User: How can a small helical binder hold on to a surface where leucines, a tyrosine and exposed glycines lie among charged side chains? The target is a DUF7426 domain-containing protein from Micrococcales, possibly just one domain of it.

Target sequence: MSAADFSTWAVLPLVLTLGERTYTVAPPNVGDMGKLIACAVLGEVKLGLAEGPVPEDVQSVLDTIEPDEHPALGAAVYAEMVADDLHPTTIDRMAYYSVFYWAKGKDYADGLALLLWGREQAERAEAKQPAPKG

Starting minibinder, 69 residues: SSEEALAEFREKYLAYKRSARALYNSVMERVEAAGNDFERIEALLREYLREFNPRYSAFLKIYLEFLAA

Predicted starting complex, target first:
Amino acid sequence: MSAADFSTWAVLPLVLTLGERTYTVAPPNVGDMGKLIACAVLGEVKLGLAEGPVPEDVQSVLDTIEPDEHPALGAAVYAEMVADDLHPTTIDRMAYYSVFYWAKGKDYADGLALLLWGREQAERAEAKQPAPKG
Amino acid sequence: SSEEALAEFREKYLAYKRSARALYNSVMERVEAAGNDFERIEALLREYLREFNPRYSAFLKIYLEFLAA
Repeated sequence: MSAADFSTWAVLPLVLTLGERTYTVAPPNVGDMGKLIACAVLGEVKLGLAEGPVPEDVQSVLDTIEPDEHPALGAAVYAEMVADDLHPTTIDRMAYYSVFYWAKGKDYADGLALLLWGREQAERAEAKQPAPKG
Repeated sequence: SSEEALAEFREKYLAYKRSARALYNSVMERVEAAGNDFERIEALLREYLREFNPRYSAFLKIYLEFLAA
């Protein structure tokens, strides 16, 4: 590791792809990490992966999140998605994936995404088979 | 002593990483084998997410004990 270049060891951004589009989510700052962890706790309780209720200190953090805040994606990426005319549900799903990615890592987030949206994805793929090859 | 402690921690970290990845790979193989049986796939994925968390928590405890040493 070189003191002149720490980039090999730095936390890498999350790269989200949607067809030909690519969104690069910067690593969250400390304040946003707290909000992301609180969101992950809430999500796990709602999904039955953890026992509830959500702890009071976690709920207090959740209560500080304004409706126009985007701790999971960051303001720049959210604005980019809006400018690309993405459906709000699609933006919400990418934000939700980002919550768990930053809280617990890629493998956990991938497993959760498959749990939540894998059936829908597979049904759409079946409906489009066989598409033109390529 | 601190060299021994760091080496011991590194071995535990690598063991955790191998265990967590093996869990993920094992579950994903079973998911692939389930084809379009979505009820089974969803059960397998819930099993994975629930089994991941104790592994993560156990390693976090090891890490915190290492920092305290």

Expert: It has to cover the greasy parts without stranding the charges. The binder's second helix lies against the target's helical residues Y108, G111, L112, L114 and L115, with target K104, D107 and R119 around them and the G48–L49 loop alongside. From the first helix, binder R21 forms a salt bridge with D107, while Y24 and M28 add packing. All structures and outcomes here are computed, so each verdict reflects a model's assessment of the interface and not an experiment.

User: Binder N53, on the second helix, hydrogen-bonds to target K104. What does N53W do?

Expert: It ranks worse than the starting design. The hydrogen bond goes and the tryptophan only grazes K104, so its bulk seems to bring nothing in exchange.

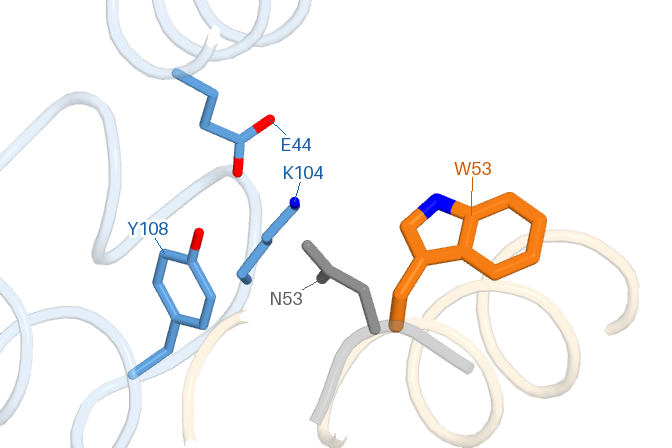
N53W beside target E44, K104 and Y108, with the old side chain gray, the new one orange and target residues blue. Here and below, any dashes link polar atoms that lie close in one sampled model; the discussion ignores those that don't recur across predictions.

User: On the same helix, binder Y48 rests against target D107 and Y108. How does Y48V fare?

Expert: Predicted affinity falls sharply, and the model cannot place the binder with confidence. Valine is probably too short to cover the surface that the ring does.

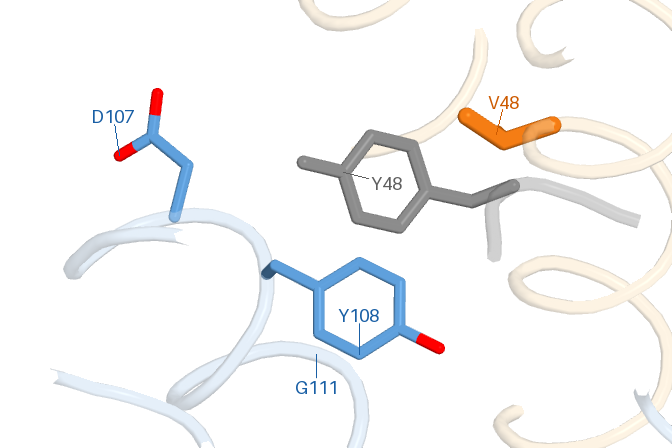
Y48V laid onto the earlier design's pose, with target D107, Y108 and G111.

User: Binder F38, early in the second helix, packs against target R119 and A122. What about F38E?

Expert: The modelled interface deteriorates. Glutamate forms a salt bridge with R119, but loses A122 and sits near the like charge of target E123. Binder Y48 gains contact with G111 and a hydrogen bond to the D107 backbone, yet these gains apparently cannot offset the lost ring and the repulsion.

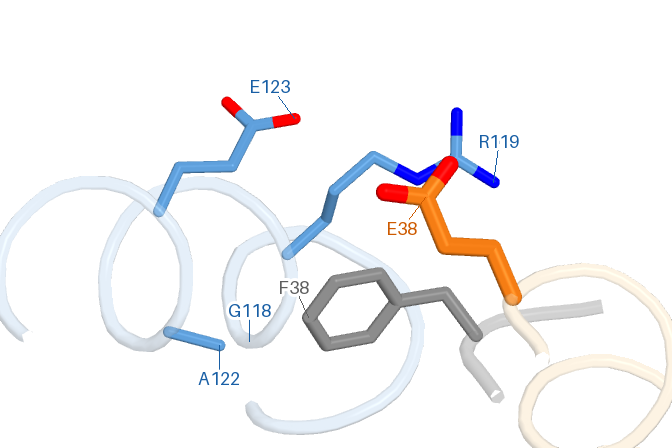
F38E with target G118, R119, A122 and E123.

User: Back at binder N53 and its hydrogen bond to target K104, what happens with N53V?

Expert: This variant is much less likely to bind, by the model, and has no reliable pose. Valine cannot make that hydrogen bond, and its branching next to the backbone suits helices poorly, which may contribute.

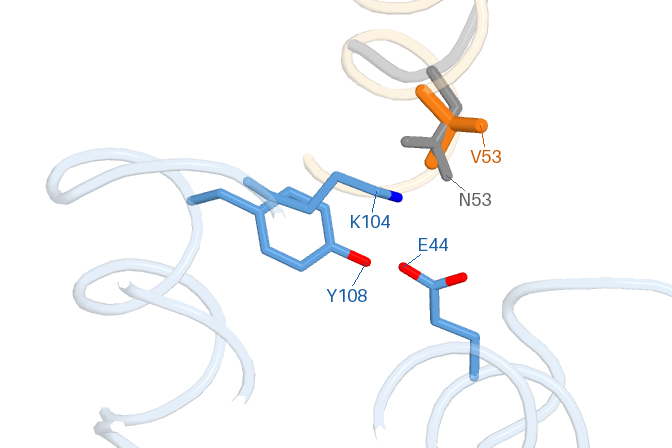
N53V with target E44, K104 and Y108.

User: Binder E39 only brushes target R119. And E39W?

Expert: The calculation disfavors it. Tryptophan makes just as little contact, so the contacts don't explain the drop, though removing a negative charge near arginine could matter.

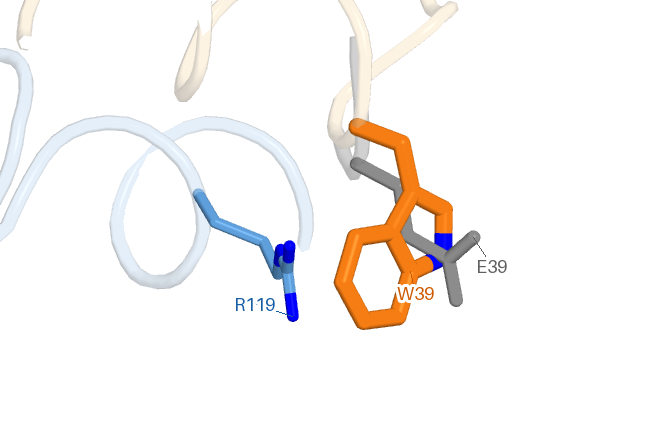
E39W with target R119.

User: What if Y48R replaces the binder ring that lies against target D107 and Y108?

Expert: It ranks far worse, with no dependable placement. Arginine could in principle pair with D107, but binder R21 already does, and a flexible charged chain is probably a poor substitute for a ring here.

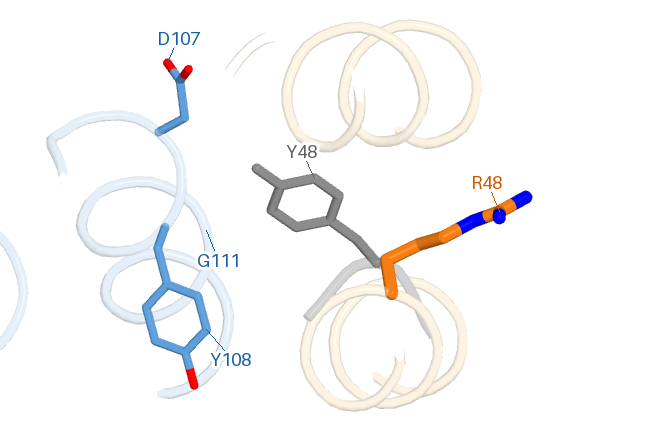
Y48R with target D107, Y108 and G111.

User: And Y48F, at that same contact with target D107 and Y108?

Expert: Predicted affinity rises, making this the current lead. Phenylalanine keeps both contacts and also packs against target G111. Glycine has no side chain, so a ring can lie close to the helix there, and dropping the hydroxyl may spare the cost of burying a polar group.

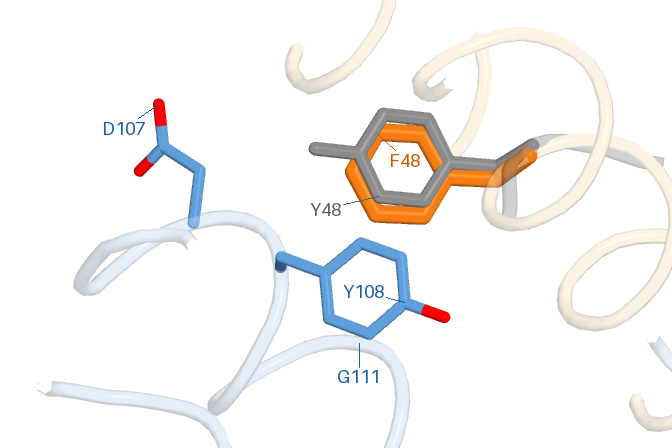
Y48F with target D107, Y108 and G111.

User: In the Y48F lead, binder L45 nestles against target L114 and L115. What comes of L45K?

Expert: The modelled interface deteriorates badly, leaving no trustworthy pose. The likely cause is a charge pushed against leucines, which offer nothing to replace its surrounding water.

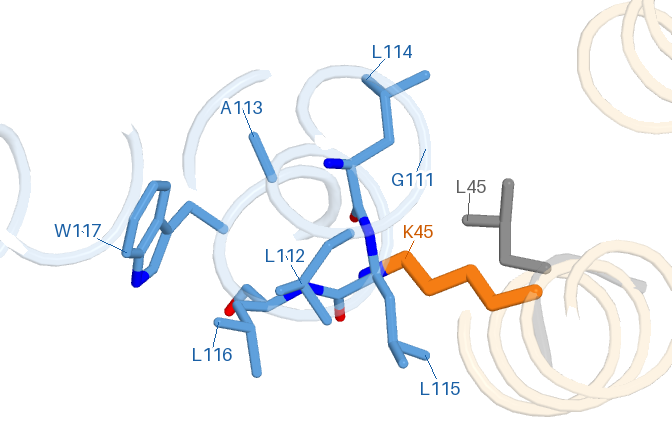
L45K laid onto the earlier design's pose, with target residues G111 through W117.

User: Binder N53 still hydrogen-bonds to target K104 in this lead. How about N53L?

Expert: The ranking is about the same, so asparagine stays. Leucine packs against target L49, K104 and Y108, and the binder's own L49 picks up target G111. Packing can apparently replace the hydrogen bond if the shape fits, which tryptophan and valine seem not to manage in the starting design.

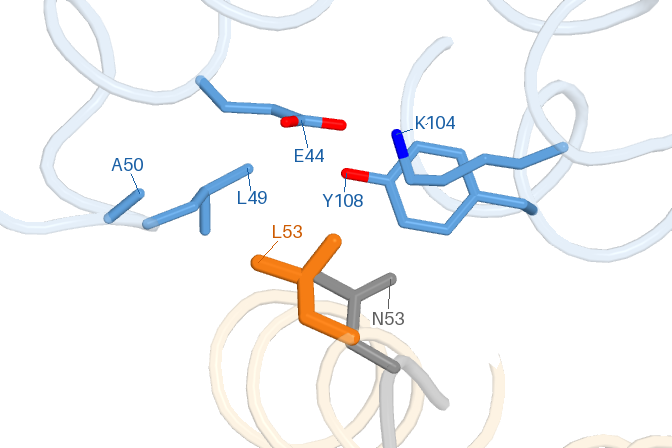
N53L with target E44, L49, A50, K104 and Y108.

User: Binder F52, a helical turn beyond F48, leans on target Y108. What does F52D give?

Expert: The calculation strongly disfavors it and finds no convincing binding position. Aspartate is short and charged, so it probably leaves the tyrosine uncovered, and nearby target K104 does not rescue it.

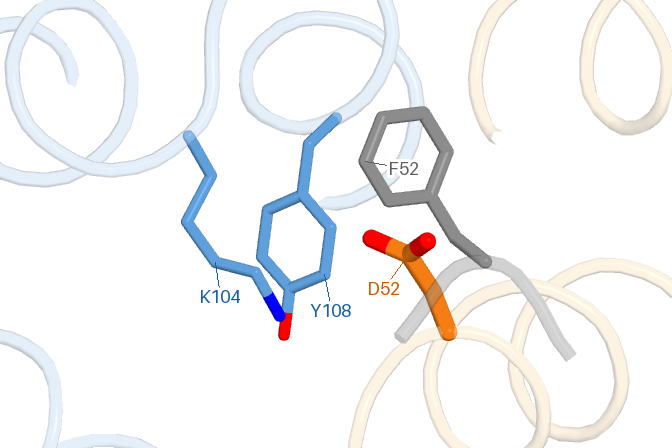
F52D with target K104 and Y108.

User: Binder F48 covers target D107, Y108 and G111. What is the result of F48W?

Expert: Predicted affinity falls steeply. Tryptophan touches the same residues, but its neighbors rearrange. Binder F52 gains target K104 and binder Y56 gains target A103, while binder L49 loses target L112 and binder R50 loses its hydrogen bond to the target's G48 backbone. The larger ring may lever the helix out of its best fit.

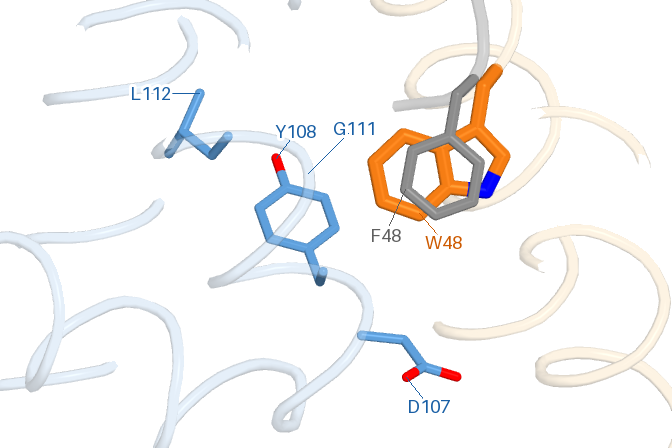
F48W with target D107, Y108, G111 and L112.

User: Binder Y63, late in the second helix, has no consistent target contact. Does Y63W change anything?

Expert: Predicted affinity is essentially unchanged, and the mutation is not kept. Tryptophan finds no lasting contact either, presumably because the position lies outside the interface.

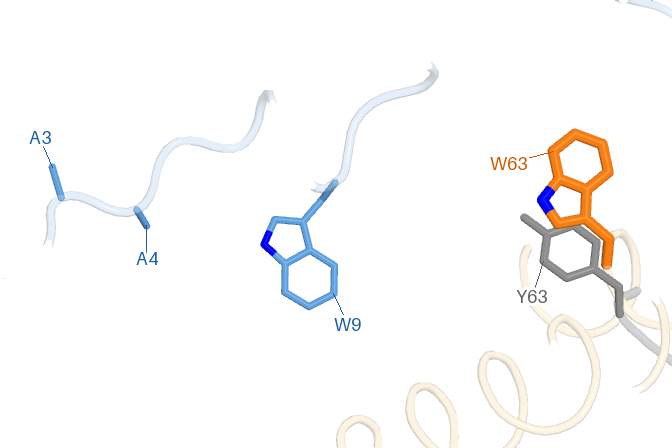
Y63W with target A3, A4 and W9.

User: Binder L67, near the chain's end, also lacks a stable target contact. What about L67Y?

Expert: It ranks level with the current lead, which stays. Tyrosine makes no steady contact, and seems too distant to matter.

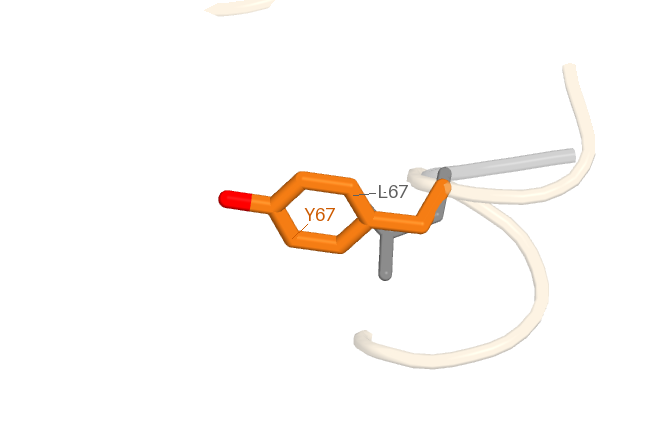
L67Y, with the old binder laid onto the new pose and no target residue close enough to draw.

User: Binder E42 packs against target L115 and forms a salt bridge with R119. How does E42P do?

Expert: By the model, it is less likely to bind. The salt bridge disappears and proline hardly reaches L115, although binder R10 gains contact with target W9. Proline also breaks helical hydrogen bonding, so both lost contacts and backbone strain may count.

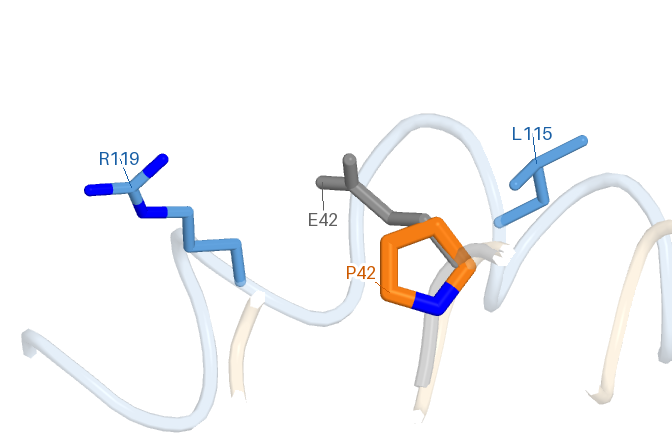
E42P with target L115 and R119.

User: The binder's L49 sits against the target's L49, Y108 and L112. What follows from L49K?

Expert: The variant ranks far worse, and its placement becomes uncertain. As at binder position 45, lysine probably brings a charge into a greasy cluster where it is costly to bury.

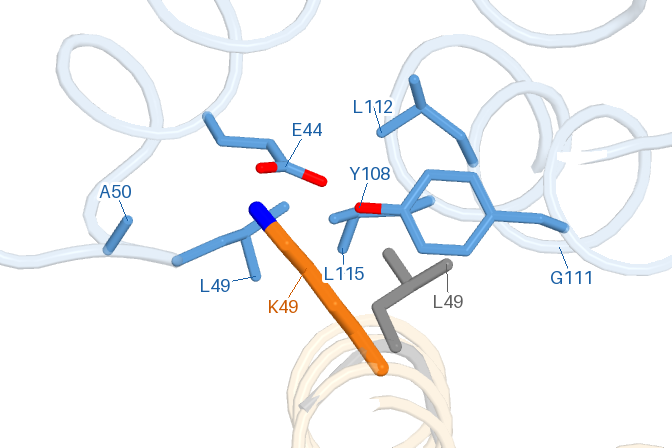
Binder L49K laid onto the earlier design's pose, with target residues including L49, Y108, L112 and L115.

User: Binder R50 hydrogen-bonds to the backbone of target G48, in the loop. And R50N?

Expert: The calculation has no clear preference, so arginine remains. Asparagine loses that bond and only skims target L49, while binder N36 gains a hydrogen bond to target E126. The loop bond may be dispensable, or the new one may compensate.

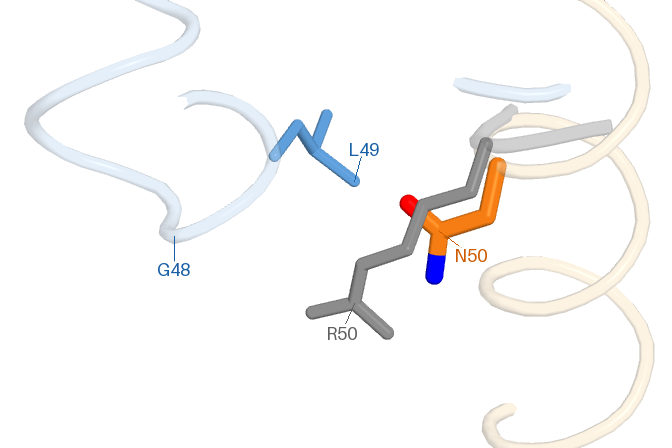
R50N with target G48 and L49.

User: Binder F38 lies against target R119 and A122. What does F38W do?

Expert: The modelled interface improves, and Y48F+F38W becomes the current lead. Tryptophan keeps those contacts and extends to target L114 and G118. Its broad ring plausibly fills the space left by glycine, consistent with the poorer showing of the smaller, charged glutamate.

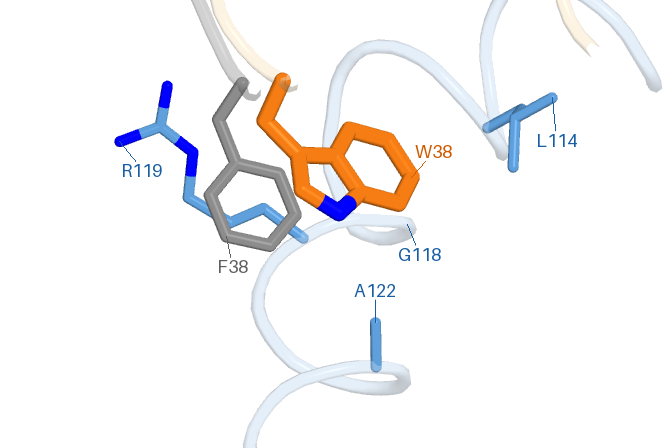
F38W with target L114, G118, R119 and A122.

User: In this lead, binder F52 still rests on target Y108. What about F52H?

Expert: Predicted affinity falls, so phenylalanine stays. Histidine still packs against Y108, but its smaller, more polar ring probably covers it less well. Together with the larger loss for aspartate, this suggests a need for nonpolar surface.

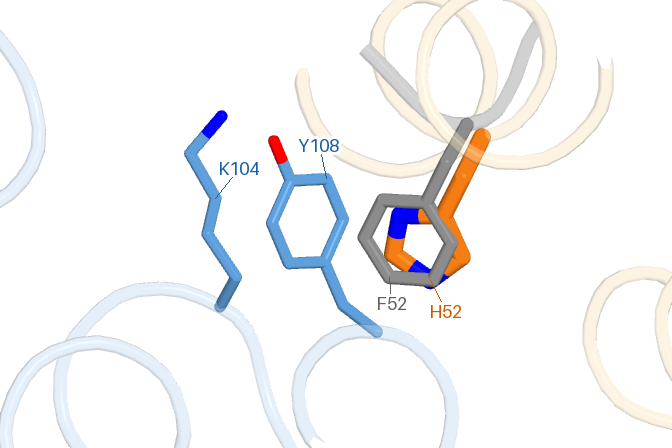
F52H with target K104 and Y108.

User: Which design comes out best overall?

Expert: The one carrying Y48F+F38W, which ranks far better than the start and has a confidently predicted interface.

Final sequence: SSEEALAEFREKYLAYKRSARALYNSVMERVEAAGNDWERIEALLREFLREFNPRYSAFLKIYLEFLAA

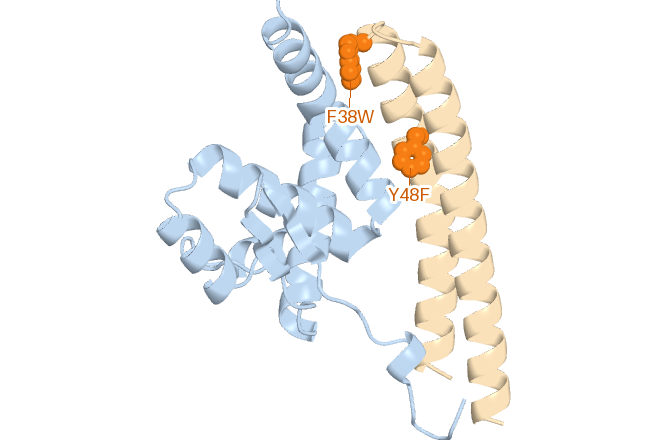
The whole final complex, with the target pale blue, the binder pale orange and the side chains that differ from the start as orange spheres.

User: So what does this target want from a binder?

Expert: The predictions favor a nonpolar stripe along the binder's second helix: W38 over target L114, G118, R119 and A122; L45 against target L114 and L115; F48 over target D107, Y108 and G111; L49 against target L49, Y108 and L112; and F52 on target Y108. Ring size needs matching to each spot, with tryptophan preferred at binder position 38 and phenylalanine at 48, where valine falls short and tryptophan appears too large.

Around that stripe, the calculation favors keeping binder E42, paired with target R119, and its neighbor E39. Binder R21 pairs with target D107 in both the starting and final designs, but no variant tests it. Binder position 53 accepts asparagine or leucine, and 50 accepts arginine or asparagine, while the larger aromatics tried at 63 and 67 add nothing.

By the model, the things to avoid are charges at binder positions 38, 45, 48, 49 and 52, histidine at 52, proline at 42, and valine or tryptophan at 53.